# Fitting a Minibinder to an FMN-Dependent NADH:Quinone Oxidoreductase

The surface this binder covers is made mostly of loops, with glycine-rich stretches, exposed prolines, hydrophobic side chains and a few positive charges. It belongs to an FMN-dependent NADH:quinone oxidoreductase from Actinomycetes. All structures and binding outcomes here are computed, and none has been measured in an assay.

Target sequence: MTGLLHIDSSVRTEGSVSREVTAAFATAWREARPDVGYTYRDLAARPLPHVDGAAVEARQTTDRHRVEQELVAELTAADTVLIGAPMYNFSLPSGLKAWLDWILVPEHFANPETGVGALSDKHFVIVTARGGSYAPGTPRHTDDYQEPYLRFIFERLGVRQTLEFVHTELTLAHTVPHLAQFRDKADESREDAHRTVRKLALA

Starting binder, 80 residues: MTLNDEELFEVMGQVFKEVYEENKDAGSNPTPDELVEQTVKRGHERLDEMGVNSEEYADQIRQNAEAMADALGDFPPQSQ

Folding the sequences together gives this model.
Amino acid sequence: MTGLLHIDSSVRTEGSVSREVTAAFATAWREARPDVGYTYRDLAARPLPHVDGAAVEARQTTDRHRVEQELVAELTAADTVLIGAPMYNFSLPSGLKAWLDWILVPEHFANPETGVGALSDKHFVIVTARGGSYAPGTPRHTDDYQEPYLRFIFERLGVRQTLEFVHTELTLAHTVPHLAQFRDKADESREDAHRTVRKLALA
Amino acid sequence: MTLNDEELFEVMGQVFKEVYEENKDAGSNPTPDELVEQTVKRGHERLDEMGVNSEEYADQIRQNAEAMADALGDFPPQSQ
Repeated sequence: MTGLLHIDSSVRTEGSVSREVTAAFATAWREARPDVGYTYRDLAARPLPHVDGAAVEARQTTDRHRVEQELVAELTAADTVLIGAPMYNFSLPSGLKAWLDWILVPEHFANPETGVGALSDKHFVIVTARGGSYAPGTPRHTDDYQEPYLRFIFERLGVRQTLEFVHTELTLAHTVPHLAQFRDKADESREDAHRTVRKLALA
Repeated sequence: MTLNDEELFEVMGQVFKEVYEENKDAGSNPTPDELVEQTVKRGHERLDEMGVNSEEYADQIRQNAEAMADALGDFPPQSQ
């Protein structure tokens, strides 16, 4: 079964740019593929438990933790993985980090001795939202600990040519007075993100 | 000529945006401190061109540049 796994991680239920843009992707993707599977996981509304010592010990056995098995199965079944990742403290929401902690087990995805990368055939679309700006040529470019980290993780797992990042930047321009001069740029960034995800969904 | 706080804030907002866009277009990747210094220098130049004695506003020019550069950061978690 092929399908879309759609993950949101923003803690906001209203006014979330990352949720808005992932929804735009999912709508376009599903309209183009009406009979294909769709799985939605909201990491803020239904938080995962943290990986604990018992879960780590279980990785040395054939009886893997229930949460790990469920998340790995969802990911394995999808051909396209859509992840909403707002920038929190220059990095990831804690709920998204918890999801990564459950799935990043070498024996599932990063076993170089078998040559099997379970993620290598998948298209990953990472939709971010940033209150400021982290694009090249901007003052905070080297303070981005979100895209470099996620890129390192997924490229290590074999997702190279099919890993796409879609950024919306300056999302605080309409609410933070010291960013008001960027309101037009923020609107442009948001419009560009919508255009890009709709194009990716139809590819 | 004199400027009130709101007028200075507006001038400095445009100056900061200009410096930010020039660096982005050039791919120069300045640090926040470098952006602040470029903005302060441009701010003084802009006020002098307008007939304002920019040295009378030196602290305010710097304070505005610093606040705008700080606002580009995502700290702490915000509504995204």

Each mutant is made from the template, the best design so far, and compared with it. Residues are the binder's unless assigned to the target.

## Helix 3 and the tail

Q: Ala67 rests against target His178, and Ala71 against target Leu179. What do p.Ala67Val and p.Ala71Glu do together?

A: They give a predicted loss, so the template stays. The model cannot place this mutant reliably. A charge beside the target's leucine may be costly, although the valine could also contribute.

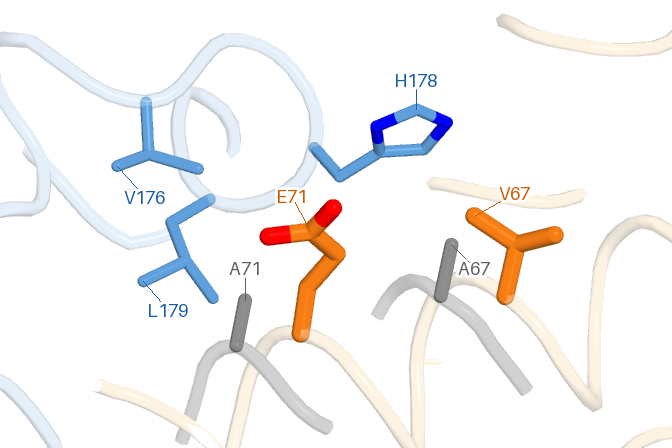
Substitutions p.Ala71Glu and p.Ala67Val, with old side chains gray, new ones orange, and target Val176, His178 and Leu179 blue. Dashes in these pictures mark polar contacts in a single prediction; only those that persist from model to model count as bonds in the text.

Q: Asn23 grazes target Gly137, and Ser79 grazes target Arg12, Gly15 and Leu172. Gln80 contacts target Ala129 and Arg130, its backbone hydrogen-bonding to target Ser10 and Ser16. What follows from p.Asn23Leu, p.Ser79Gln and p.Gln80Tyr?

A: Predicted binding is essentially unchanged, and none is kept. Tyr80 instead meets target Tyr88 and Asn89, hydrogen-bonding to the latter. The tail seems to trade one set of contacts for a comparable one.

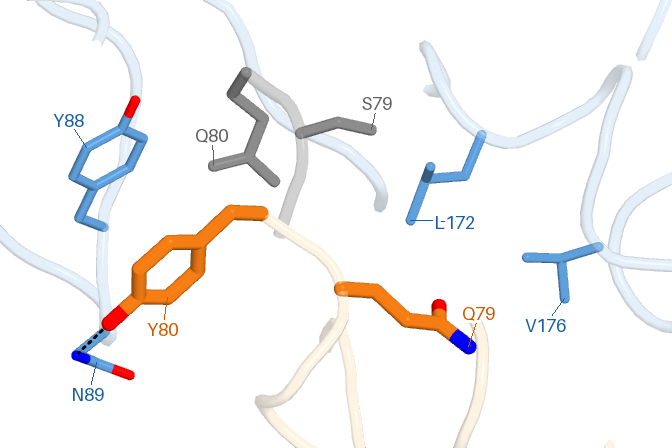
Substitutions p.Gln80Tyr and p.Ser79Gln with target Tyr88, Asn89 and Leu172, the old binder overlaid on the new pose.

Q: Glu21 forms a salt bridge with target Lys185, Gln78 brushes target Tyr88, and Gln80 lies against target Ala129 and Arg130. How do p.Glu21Arg, p.Gln78Gly and p.Gln80Met fare?

A: By the model, this mutant is less likely to bind, and it is dropped. No dependable pose emerges. Arg21 may repel the target's lysine, but the tail substitutions cannot be ruled out.

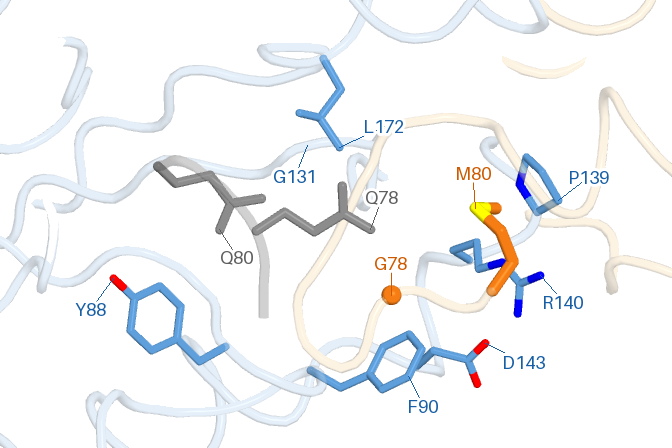
Substitutions p.Gln80Met and p.Gln78Gly, overlaid on the template's pose, with target Tyr88, Phe90 and Arg140.

## Around target Pro139 and His178

Q: Tyr20 hydrogen-bonds to target Ser133 and contacts target Thr138, Pro139 and Phe182, while Ala67 touches target His178. What comes of p.Tyr20Phe with p.Ala67Glu?

A: The pair is computed to be favorable and enters the template. Phe20 preserves the ring's packing without the hydroxyl, and Glu67 adds a hydrogen bond to target His178. Either could explain the gain.

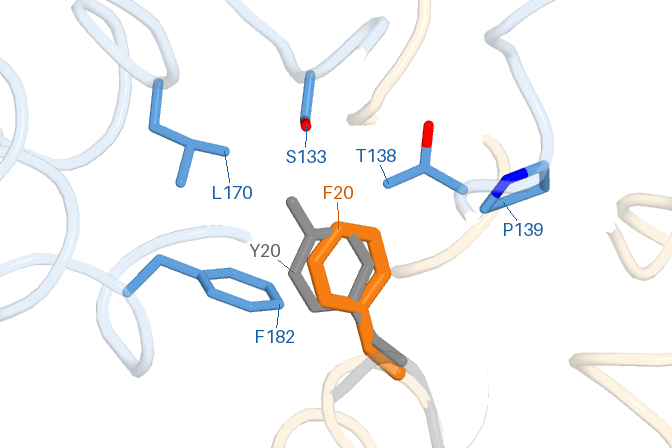
Substitution p.Tyr20Phe with target Ser133, Thr138, Pro139 and Phe182.

Q: Ala71 sits against target Leu179. What does p.Ala71Lys do alone?

A: It brings a large predicted loss and is discarded. The binder has no reliable placement. As with glutamate earlier, a charged side chain probably suits this hydrophobic spot poorly.

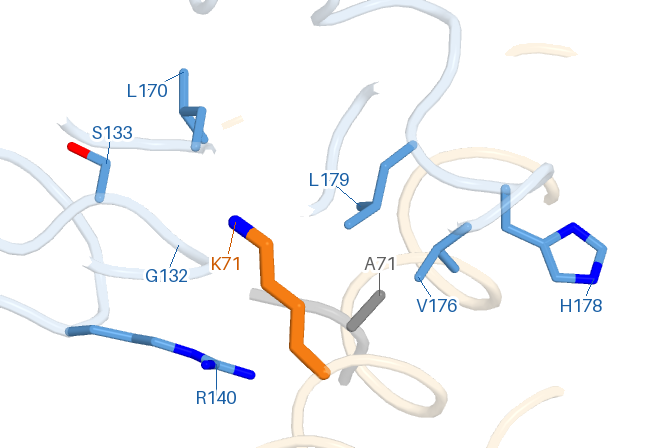
Substitution p.Ala71Lys with target Val176, His178 and Leu179.

Q: Phe20 nestles against target Pro139 and Phe182, Asp74 hydrogen-bonds to target Gly131 and Tyr134, and Phe75 has no consistent partner. What about p.Phe20Ser, p.Asp74Gln and p.Phe75Val?

A: The model rates this mutant far less likely to bind, and the template stands. Its pose is uncertain. Removing the ring at 20 or disturbing the aspartate's hydrogen bonds could each be responsible.

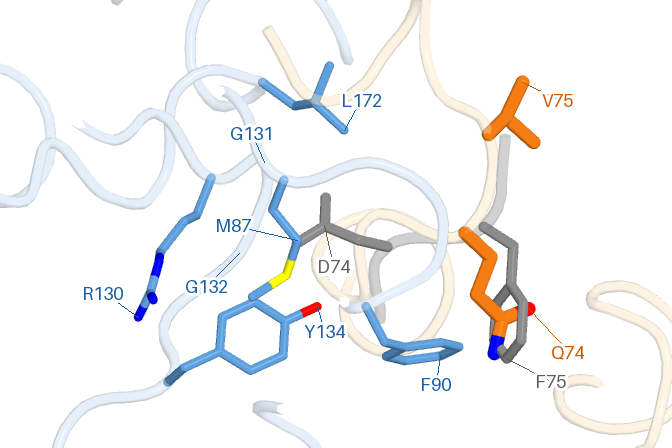
Substitutions p.Asp74Gln and p.Phe75Val with target Met87, Phe90, Gly131 and Tyr134.

Q: Phe20 and Leu35 both touch target Pro139. What is the effect of p.Phe20Leu and p.Leu35Ile?

A: They are computed to be strongly unfavorable, and neither is retained. No convincing pose is found. Both positions remain hydrophobic, which suggests that shape matters at one or both.

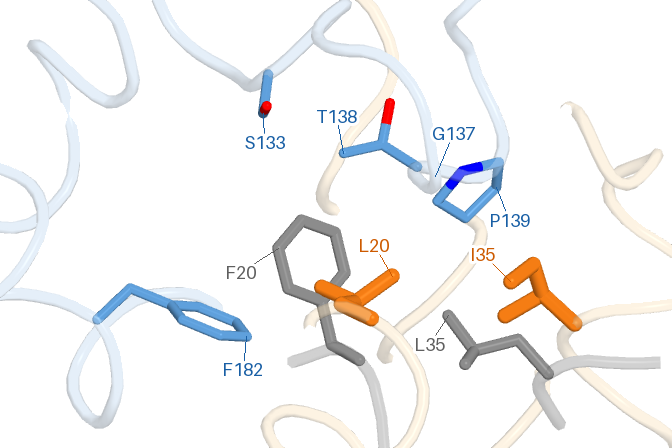
Substitutions p.Phe20Leu and p.Leu35Ile with target Thr138, Pro139 and Phe182.

Q: With Leu35 against target Pro139, what does p.Leu35Phe do?

A: It yields a predicted gain and joins the template. Phe35 meets the same proline, plausibly more snugly, since aromatic faces stack well on proline rings. Pro32 loses its contact with that proline, while Asp70 gains a salt bridge to target Arg140.

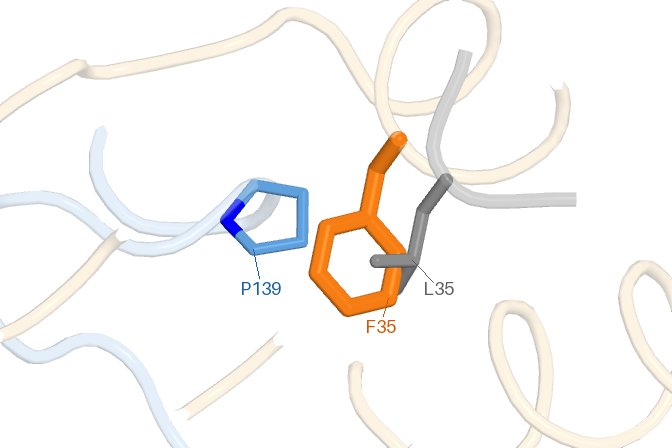
Substitution p.Leu35Phe with target Pro139.

## The loop after helix 3

Q: The backbone of Gly73 hydrogen-bonds to target Tyr134. How does p.Gly73Ser fare?

A: The result is a predicted loss, so the template keeps glycine. Ser73 leans on target Arg140, and Leu72 loses contact with target Phe182. The added side chain may shift the loop in this template.

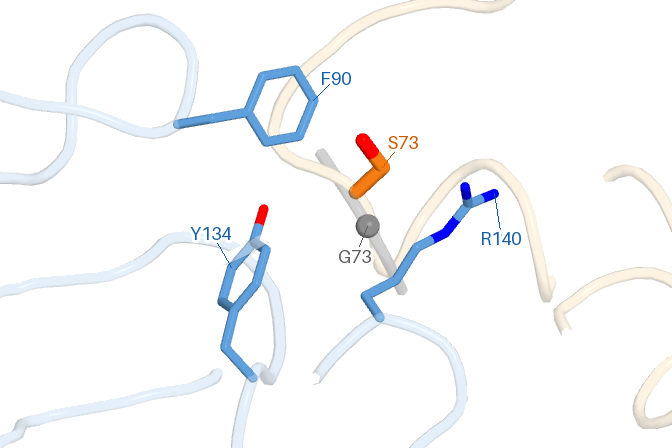
Substitution p.Gly73Ser with target Phe90, Tyr134 and Arg140.

Q: Pro30 skims target Gly137 to Pro139, and Met68 touches target His178. Leu72 contacts target Pro139, Leu179 and Phe182, and shares a backbone hydrogen bond with target Ser133. What follows from p.Pro30Gly, p.Met68Thr and p.Leu72His?

A: Binding is far less likely, by the model, and all three are dropped. Gly30 makes no lasting contact, and Thr68 hydrogen-bonds to target His178. His72 keeps the leucine's neighbors, but its backbone bond moves to target Tyr134. A polar ring may fit these nonpolar surroundings badly, though its effect is not isolated.

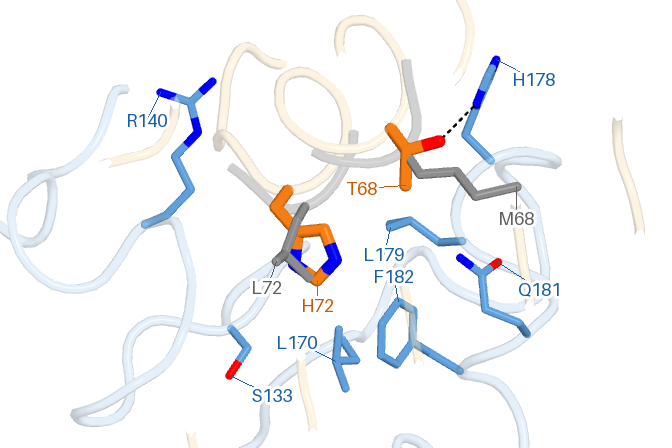
Substitutions p.Leu72His and p.Met68Thr with target Ser133, His178, Leu179 and Phe182.

Q: Pro32 now rests on target Arg140, and Leu72 lies among target Pro139, Leu179 and Phe182. What do p.Pro32Tyr and p.Leu72Tyr do?

A: A large predicted loss leaves the template as it is. Without a trustworthy pose, contacts cannot explain the result, though either tyrosine might crowd the interface.

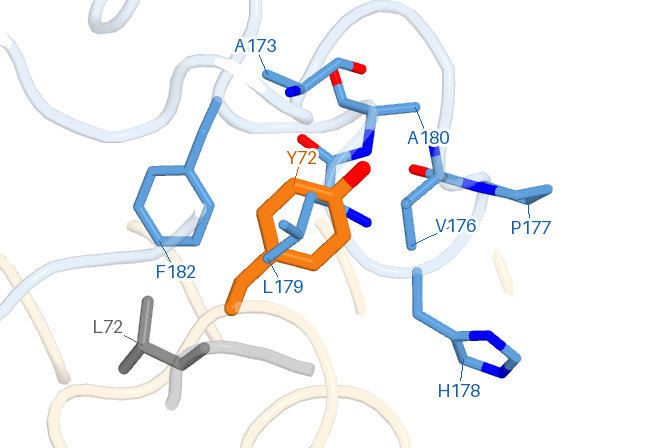
Substitution p.Leu72Tyr, overlaid on the template's pose, with target Val176, Leu179 and Phe182.

## Helix 1 and target Lys185

Q: Phe16 touches target Phe182, Glu21 pairs with target Lys185, and Pro32 meets target Arg140. What comes of p.Phe16Met, p.Glu21Lys and p.Pro32Asp?

A: The set is computed to be highly unfavorable and is rejected. The model settles on no clear pose. Like arginine before it, Lys21 may repel target Lys185, though losing the aromatic ring or the proline could also matter.

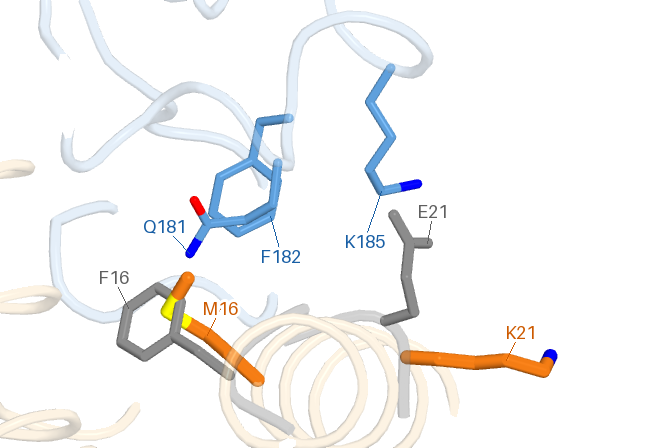
Substitutions p.Phe16Met and p.Glu21Lys with target Gln181, Phe182 and Lys185.

Q: Lys24 contacts target Ala135 and Thr138. The backbones of Ala69 and Gly73 hydrogen-bond to target Arg140 and Tyr134, respectively. How do p.Lys24Glu, p.Ala69Leu and p.Gly73Ser fare?

A: This mutant is more likely to bind, by the model, and becomes the template. Glu24 takes over the salt bridge to target Lys185 from Glu21, Leu69 packs against target Pro139 and Arg140, and Ser73 makes only glancing contacts. Since serine alone is a predicted loss, the other two substitutions probably outweigh or alter its effect.

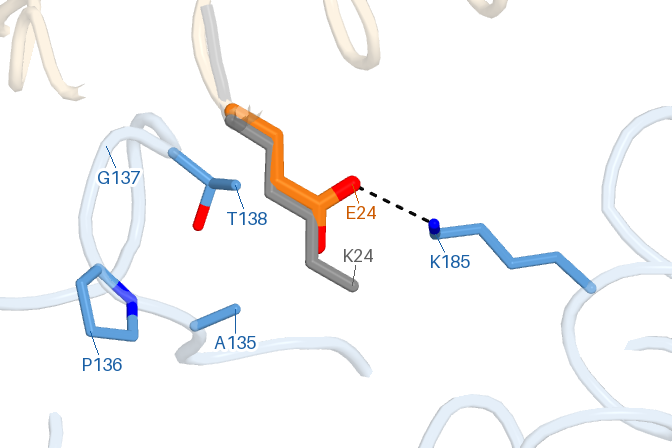
Substitution p.Lys24Glu with target Ala135, Thr138 and Lys185.

## Helix 3 and target Leu179

Q: Asn29 hydrogen-bonds to target Gly137, Leu69 covers target Pro139 and Arg140, and Ala71 touches target Leu179. What about p.Asn29Asp, p.Leu69Glu and p.Ala71Ser?

A: They produce a predicted loss and are not kept. Asp29 and Ser71 retain their partners, while Glu69 exchanges the leucine's contacts for a salt bridge to target Arg140. Leu72 also parts from target Leu179. The new charge pair apparently fails to repay the lost packing.

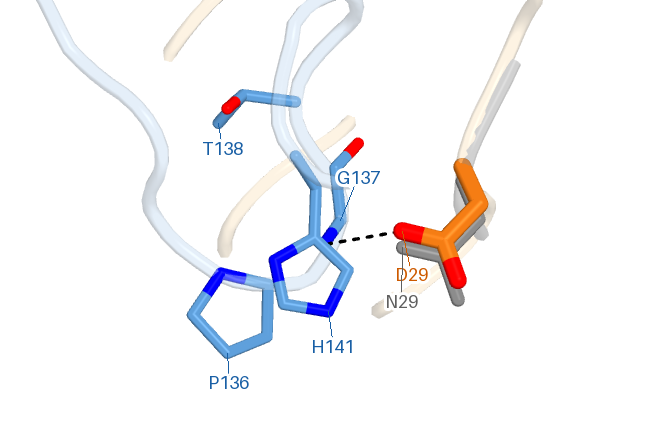
Substitution p.Asn29Asp with target Pro136, Gly137 and Thr138.

Q: Asn23 lightly touches target Gly137, and Ala71 rests on target Leu179. What do p.Asn23Asp and p.Ala71Tyr do?

A: Together they are computed to be favorable, and both are kept. Asp23 remains peripheral, whereas Tyr71 spreads across target Val176, His178 and Leu179. That broader packing is a plausible cause, but neither substitution is tested alone.

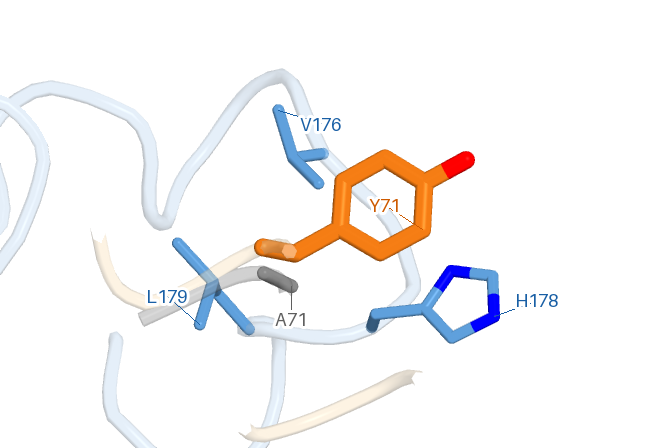
Substitution p.Ala71Tyr with target Val176, His178 and Leu179.

## The whole interface

The best design carries p.Tyr20Phe, p.Asn23Asp, p.Lys24Glu, p.Leu35Phe, p.Ala67Glu, p.Ala69Leu, p.Ala71Tyr and p.Gly73Ser. By the model, it is far more likely to bind than the starting binder, and its interface is predicted with confidence.

Final sequence: MTLNDEELFEVMGQVFKEVFEEDEDAGSNPTPDEFVEQTVKRGHERLDEMGVNSEEYADQIRQNAEEMLDYLSDFPPQSQ

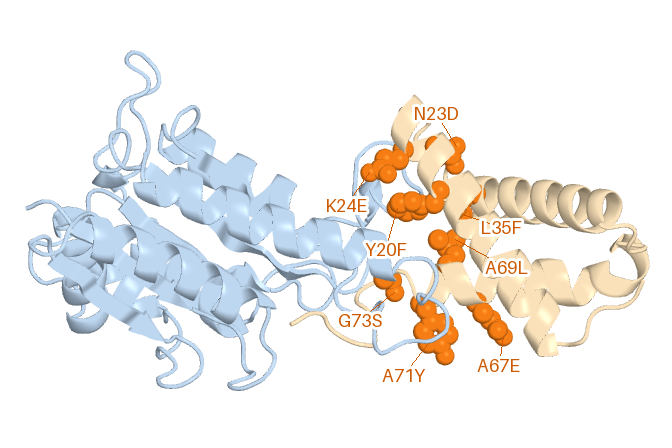
The final complex, target pale blue and binder pale orange, with side chains that differ from the start as orange spheres.

The predictions favor hydrophobic cover over target Pro139, supplied by Phe20, Phe35 and Leu69; only Phe35 has its gain isolated. Along target Val176 to Phe182, favored designs carry aromatic Phe9, Phe16 and Tyr71, with nonpolar Met68 and Leu72. Acidic side chains supply polar anchors: Glu24 for target Lys185, Glu67 for target His178, and Asp74 for target Gly131, Gly132 and Tyr134.

The predictions argue most clearly against charge at 71, especially lysine. Combined substitutions also suggest avoiding a positive charge at 21, a nonaromatic residue at 20, glutamate at 69, and replacement of Pro32, Leu72 or Asp74.